The binder covers a face of neighbouring β-strands and their adjoining loops on a bacterial organic solvent tolerance-like N-terminal domain-containing protein. This surface mixes hydrophobic side chains, polar ones and glycines.

Target sequence: MKGMKTIFSVLPLMALGECTQHFGTTTCGPGQIQMLDVAGMVYIHDTTVIGETKINGTAHARNSQLNALELNGLGQFNQVLVKGAAKVVGYLEATQSQFNQLTVVAEQLLLDQTEVGPIRIQSHAGQGPVIWLKNGSHVKGNICFEGDKGTVKLNGGASISGQVINGQIIETSK

Starting binder, a 78-residue minibinder: MSYLILVAAIRTPDEPKVLTEKEAYADTLEEAKEIAEELLEEAEAEFPYGATIFGLVIDLTKSPSQVEATWRRTKDED

Predicted complex (target, then binder):
Amino acid sequence: MKGMKTIFSVLPLMALGECTQHFGTTTCGPGQIQMLDVAGMVYIHDTTVIGETKINGTAHARNSQLNALELNGLGQFNQVLVKGAAKVVGYLEATQSQFNQLTVVAEQLLLDQTEVGPIRIQSHAGQGPVIWLKNGSHVKGNICFEGDKGTVKLNGGASISGQVINGQIIETSK
Amino acid sequence: MSYLILVAAIRTPDEPKVLTEKEAYADTLEEAKEIAEELLEEAEAEFPYGATIFGLVIDLTKSPSQVEATWRRTKDED
């Protein structure tokens, strides 16, 4: 689509509530979309995704609501609610966010001011994965290290309601 | 572009932080894997310790796109 020409008065309908793409970068929001399946650099803001969100690459999300999430790569979430199942392969850091449940294939997970249901960690590297829970973050269920034995680092009043299975808890001052 | 390469370095053992994030594109899986290994070596040279480095090769010719290869480098060995 060359020329950036637009149609008449309804051009906003093509862009509003939808995502736009430019050379490997996808930007969504504000608005509501039915589903998201993209690769590359993805920026989501002020958006509700009704169905599944699948991202292969890097995702920056803020002030948004997602349902099921599959992320392969990097995720940096701020003020994001993930209502469905969430699976991340790579790295996730989330601030002021909420996850109903979270499965991670990674060596590190950072949750800051974030509430999450059960967490499952599926490490594949033979090293002990580490979950950082900071600044009042709360896990409303079990943390299960399904591969290597892991570590949960707590600080800033963070807490876990359930058990840490196949792992240990270390409280830190920082 | 047929393949996306993502290589990232995450600070360790201190509180995690994305230290670098590099992306590239390639036309074939073989080329993509070569670029991924080069970017991984570059990241290891830039962060010889204090980081976990990982890479992905993603096949963009499929819908949905598909992860074709992954690498994870341990925190610096000797």

Every structure and binding outcome here is computed, not measured. Each round makes substitutions in the best binder so far, called the reference. Residues belong to the binder unless marked as the target's.

Round 1. In the first strand, I10 rests on target Y91, while loop residue P16 lies against target Y91, Q108 and W132. What is the verdict on I10->A with P16->N?

Result: Predicted to be detrimental, so neither is kept. A10 still reaches target Y91, but N16 has no lasting contact. The binder shifts, and E15 loses its salt bridge to target K134. Proline's rigid ring may seat this loop against the aromatics, though the smaller side chain at 10 could also matter.

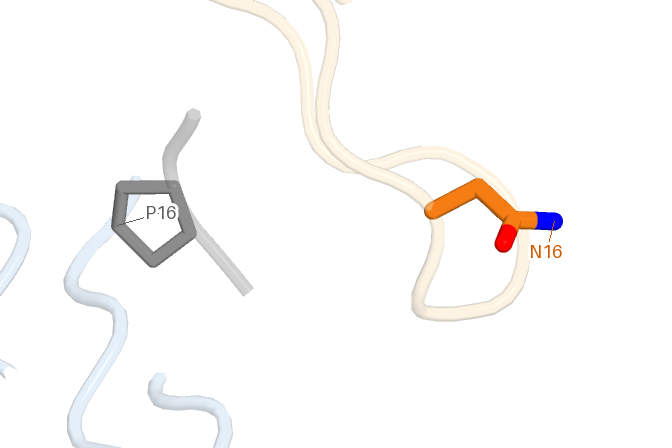
P16->N, with the old binder overlaid on the new pose, the old side chain gray and the new one orange; target residues, blue in close-ups, are too distant to appear. The close-ups each come from a single predicted structure, whose polar contacts are dashed; the text goes by what most predictions agree on, which may be fewer bonds.

Round 2. R11 makes a backbone hydrogen bond to target Q108, and L56, in the third strand, grazes target N72 and G73. How do R11->K and L56->E change binding?

Result: They erode predicted binding and are dropped. K11 keeps the bond and E56 makes only glancing contacts, while E21 loses its hydrogen bond to target T58. A carboxylate may be poorly tolerated beside this uncharged patch.

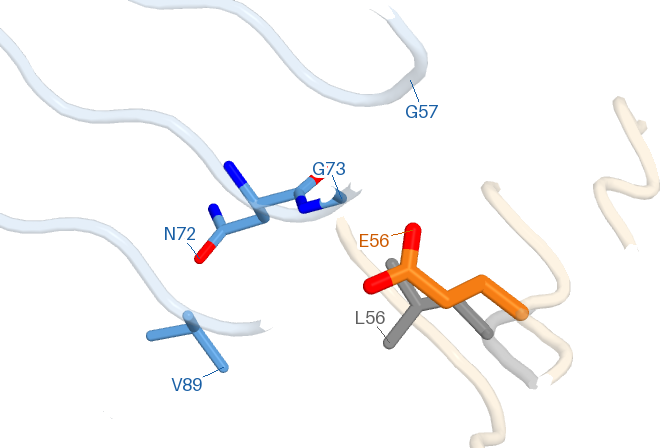
L56->E with target G57, N72, G73 and V89.

Round 3. L4, in the first strand, sits on target G40, and loop residue D14 brushes target Q108 and W132. Do L4->M and D14->R strengthen or weaken the complex?

Result: They do neither in the prediction, and the reference stands. M4 covers the same glycine, and R14 stays peripheral. One swap is conservative and the other probably too exposed for its charge reversal to matter.

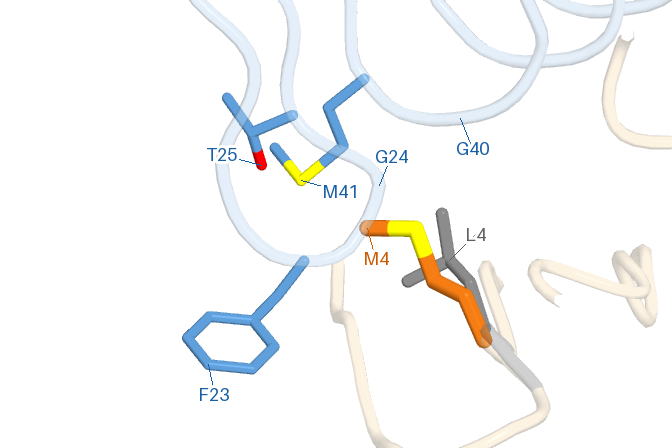
L4->M, old binder overlaid on the new pose, with target F23, G24, T25, G40 and M41.

Round 4. I10 contacts target Y91, and R11 has its backbone bond to target Q108. How would you characterise the impact of I10->L and R11->E on the bound state?

Result: The modelled bound state is destabilised, so both are discarded. L10 still meets target Y91, but E11 loses its contact and the binder moves. A negative charge may be unwelcome near target E107, though the leucine's share is unknown.

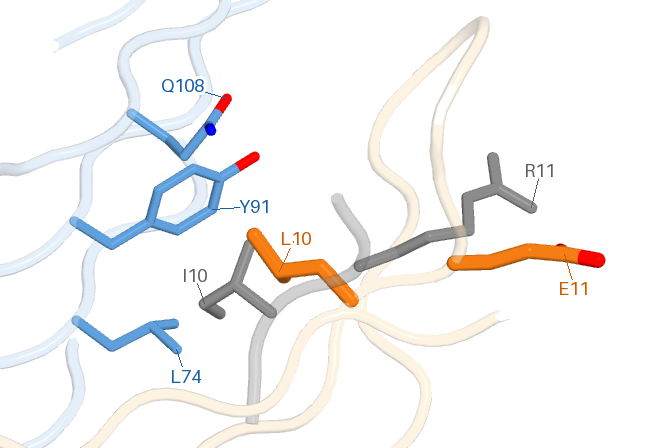
I10->L and R11->E with target L74, Y91 and Q108.

Round 5. Loop residue E15 lies against target W132 and forms a salt bridge with target K134. R72, in the fourth strand, pairs with target E107. Do E15->W and R72->I improve binding, or are they a liability?

Result: Neither; the pair is predicted to be neutral and is not kept. W15 packs against target W132 and K134, and I72 against target E107 and A125. The new packing may offset the loss of both salt bridges and of R11's backbone bond.

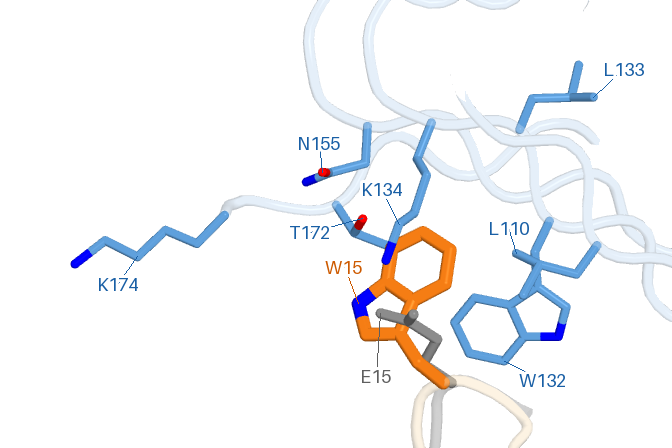
E15->W with target L110, W132, L133, K134, N155, T172 and K174.

Round 6. E15 contacts target W132 and K134, while K17, in the same loop, only skims target Y91. If E15->V and K17->S were made, would binding suffer?

Result: No, it is expected to hold steady, and the reference is unchanged. V15 settles on target L110, and S17 lightly touches target Y91 and E93. Again the salt bridge appears replaceable.

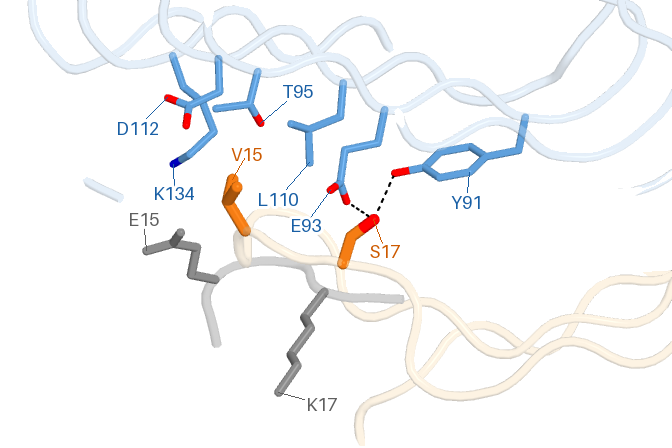
E15->V and K17->S, old binder overlaid on the new pose, with target Y91, E93, T95, L110, D112 and K134.

Round 7. E15 pairs with target K134, and Y25, in the second strand, just reaches target G24. What is the verdict on E15->L with Y25->V?

Result: Detrimental in the model, so both are dropped. L15 meets target L110 and K134, while V25 has no stable contact. Since tryptophan and valine were tolerated at 15, the cost may lie at 25, but the contacts offer no clear explanation.

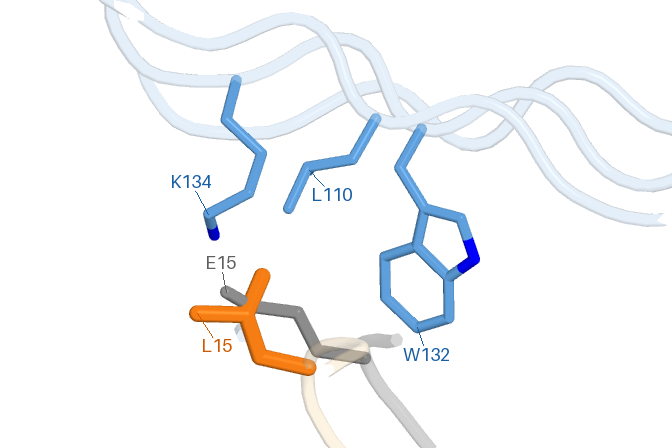
E15->L with target L110, W132 and K134.

Round 8. L6, in the first strand, covers target G57, and E15 lies on target W132 and K134. How do L6->S and E15->S change binding?

Result: They sharply erode predicted binding and are discarded. S6 hydrogen-bonds to target T58, and S15 hardly reaches target K134. The binder shifts, and E21 trades target T58 for target H60. Two small polar side chains probably leave too little packing to hold the pose.

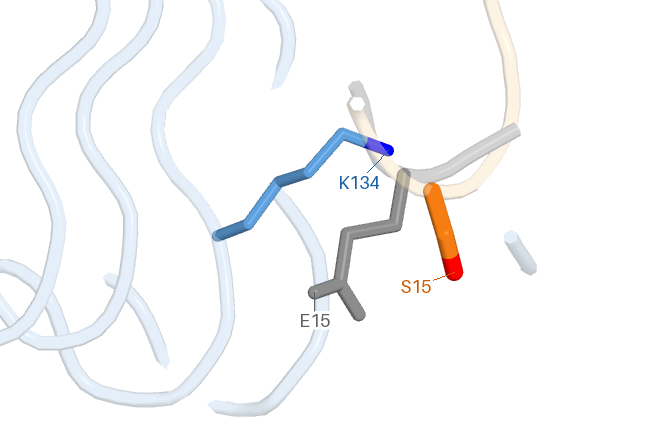
E15->S, old binder overlaid on the new pose, with target K134.

Round 9. K17 skims target Y91, and E23, in the second strand, rests on target M41. Do K17->R and E23->F strengthen or weaken the complex?

Result: They are predicted to strengthen it, and this design becomes the reference. R17 remains marginal, whereas F23 covers both target M41 and G57. An aromatic ring plausibly suits a methionine and an exposed glycine better than a carboxylate does, although F23 is not tested alone.

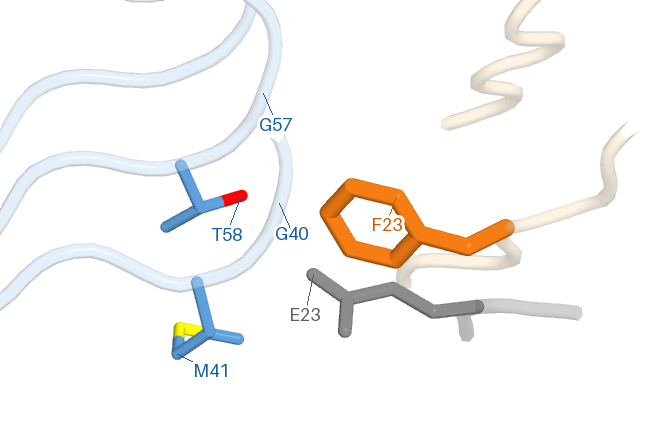
E23->F with target G40, M41, G57 and T58.

Round 10. In the new reference, Y25 grazes target G40, and loop residue L60 lies against target N56. How would you characterise the impact of Y25->E and L60->Q on the bound state?

Result: The computed bound state is destabilised, and neither is kept. E25 makes no lasting contact, and Q60 only brushes target A39. Losing leucine's cover over target N56 is a plausible cause.

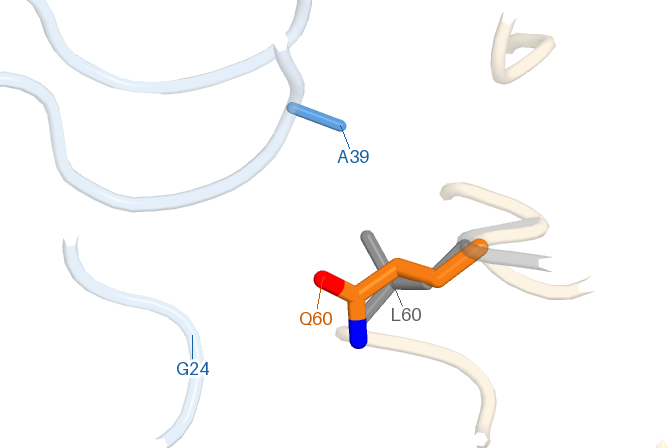
L60->Q, old binder overlaid on the new pose, with target G24 and A39.

Round 11. R11 makes its backbone bond to target Q108, and L60 contacts target N56. Do R11->W and L60->A improve binding, or are they a liability?

Result: They are a predicted liability and are dropped. W11 has no stable contact, and A60 scarcely reaches target A39. The pose changes, parting A8 from target L74 and E21 from target T58. As in round 10, leucine may be missed at 60, though the bulky tryptophan could contribute.

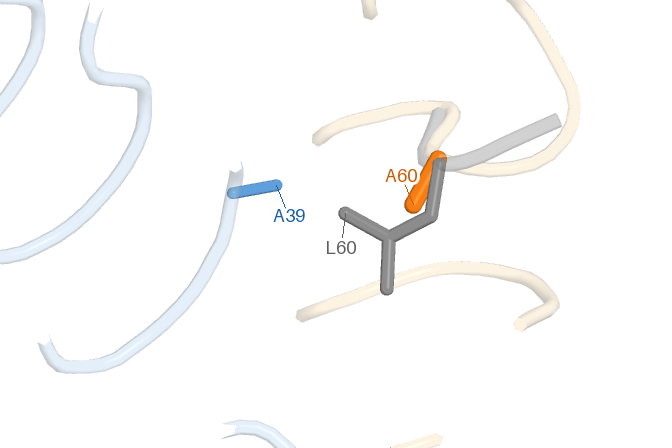
L60->A, old binder overlaid on the new pose, with target A39.

Round 12. In the second strand, T20 has no lasting target contact and Y25 grazes target G40. If T20->S and Y25->M were made, would binding suffer?

Result: No, predicted binding actually improves, and both join R17 and F23 in the reference. Neither S20 nor M25 holds a steady contact with the target, so the interface does not explain the gain.

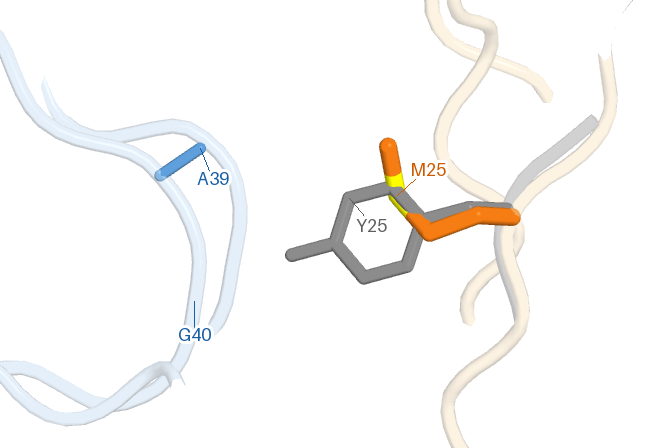
Y25->M with target A39 and G40.

Round 13. E15 now packs against target L110, W132 and K134, with its salt bridge intact. F54, in the third strand, spans target L74, G90 and Y91. What is the verdict on E15->Q with F54->S?

Result: Strongly detrimental in the prediction, so both are discarded. Q15 only brushes target K134, and S54 loses contact. The binder shifts, pulling A8 off target L74 and P16 off target Y91. Removing the central ring probably leaves a hydrophobic patch uncovered, though both substitutions give up contacts.

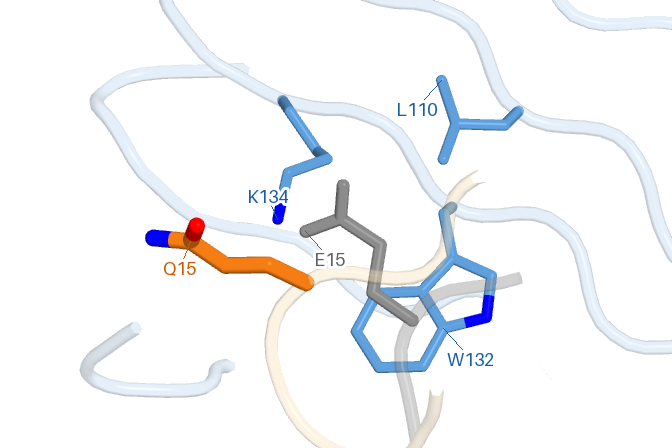
E15->Q with target L110, W132 and K134.

Round 14. E15 contacts target L110, W132 and K134, and I58, in the third strand, lies across target N56 and N72. How do E15->M and I58->A change binding?

Result: They severely erode modelled binding and are not kept. M15 retains the packing without the salt bridge, while A58 reaches neither asparagine, and F54 leaves target Y91. Because the bridge was dispensable in rounds 5 and 6, lost bulk at 58 is the likelier cause.

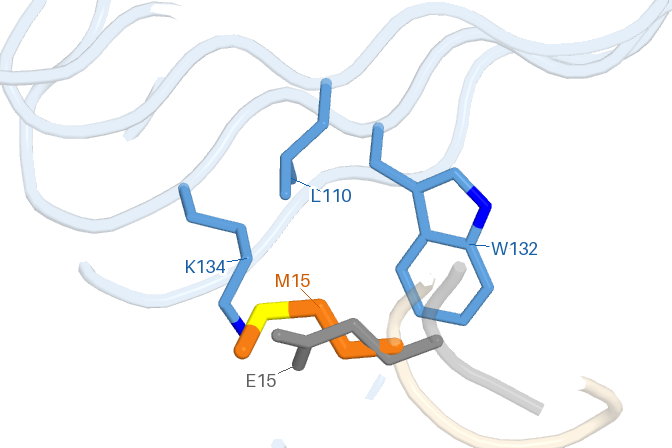
E15->M with target L110, W132 and K134.

Round 15. R11 has its backbone bond to target Q108, and V67, in the fourth strand, rests on target N72. Do R11->D and V67->S strengthen or weaken the complex?

Result: They are predicted to weaken it greatly and are dropped. D11 loses contact, and S67 hydrogen-bonds to target N72. That bond may be a poor exchange for valine's packing, and an acid at 11 may again be unwelcome, as in round 4.

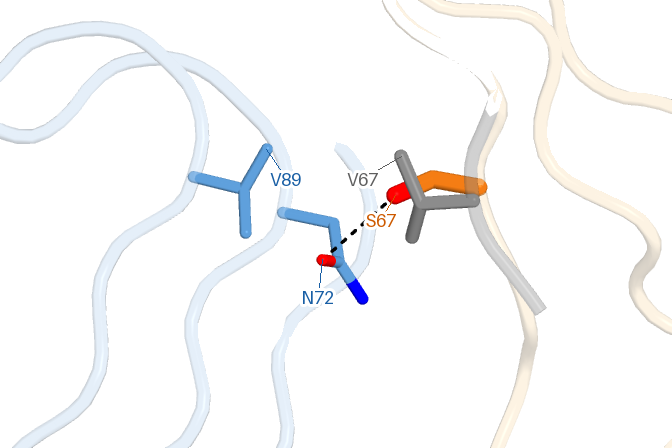
V67->S with target N72 and V89.

The best design comes from round 12 and carries K17->R, T20->S, E23->F and Y25->M. Its modelled interface is confident, and its predicted binding is far better than that of the start.

Final binder: MSYLILVAAIRTPDEPRVLSEKFAMADTLEEAKEIAEELLEEAEAEFPYGATIFGLVIDLTKSPSQVEATWRRTKDED

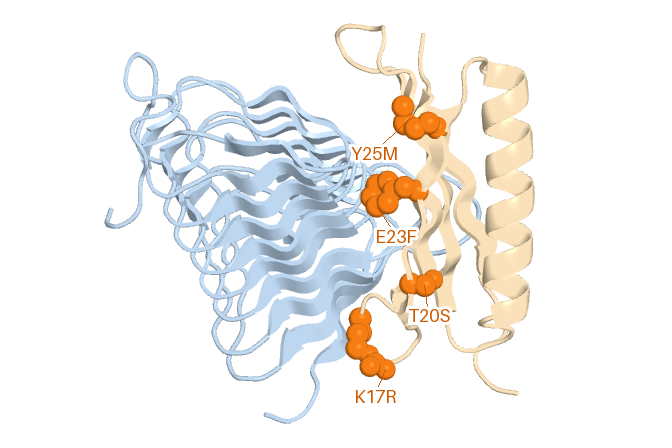
The final complex, target pale blue and binder pale orange, with side chains that differ from the start as orange spheres.

Since every round pairs substitutions, single-position preferences remain inferences. The predictions favor a broad hydrophobic face on the binder's strands: F54 over target L74, G90 and Y91, I10 on target Y91, L6 near the target's glycines, and F23 over target M41 and G57. Even the polar target residues N56 and N72 appear to prefer aliphatic cover, supplied by L56, I58, L60 and V67.

Around this core, the predictions favor P16 against target Y91 and W132, E21 hydrogen-bonded to target T58, and arginine at 11, where every replacement comes in a pair that fares worse. Position 15 accepts glutamate or some hydrophobic side chains. S20 and M25 are favored together, for reasons unknown. The main things to avoid are acids at 11 or 56 and small or polar replacements for the packing residues, even when they offer a new hydrogen bond.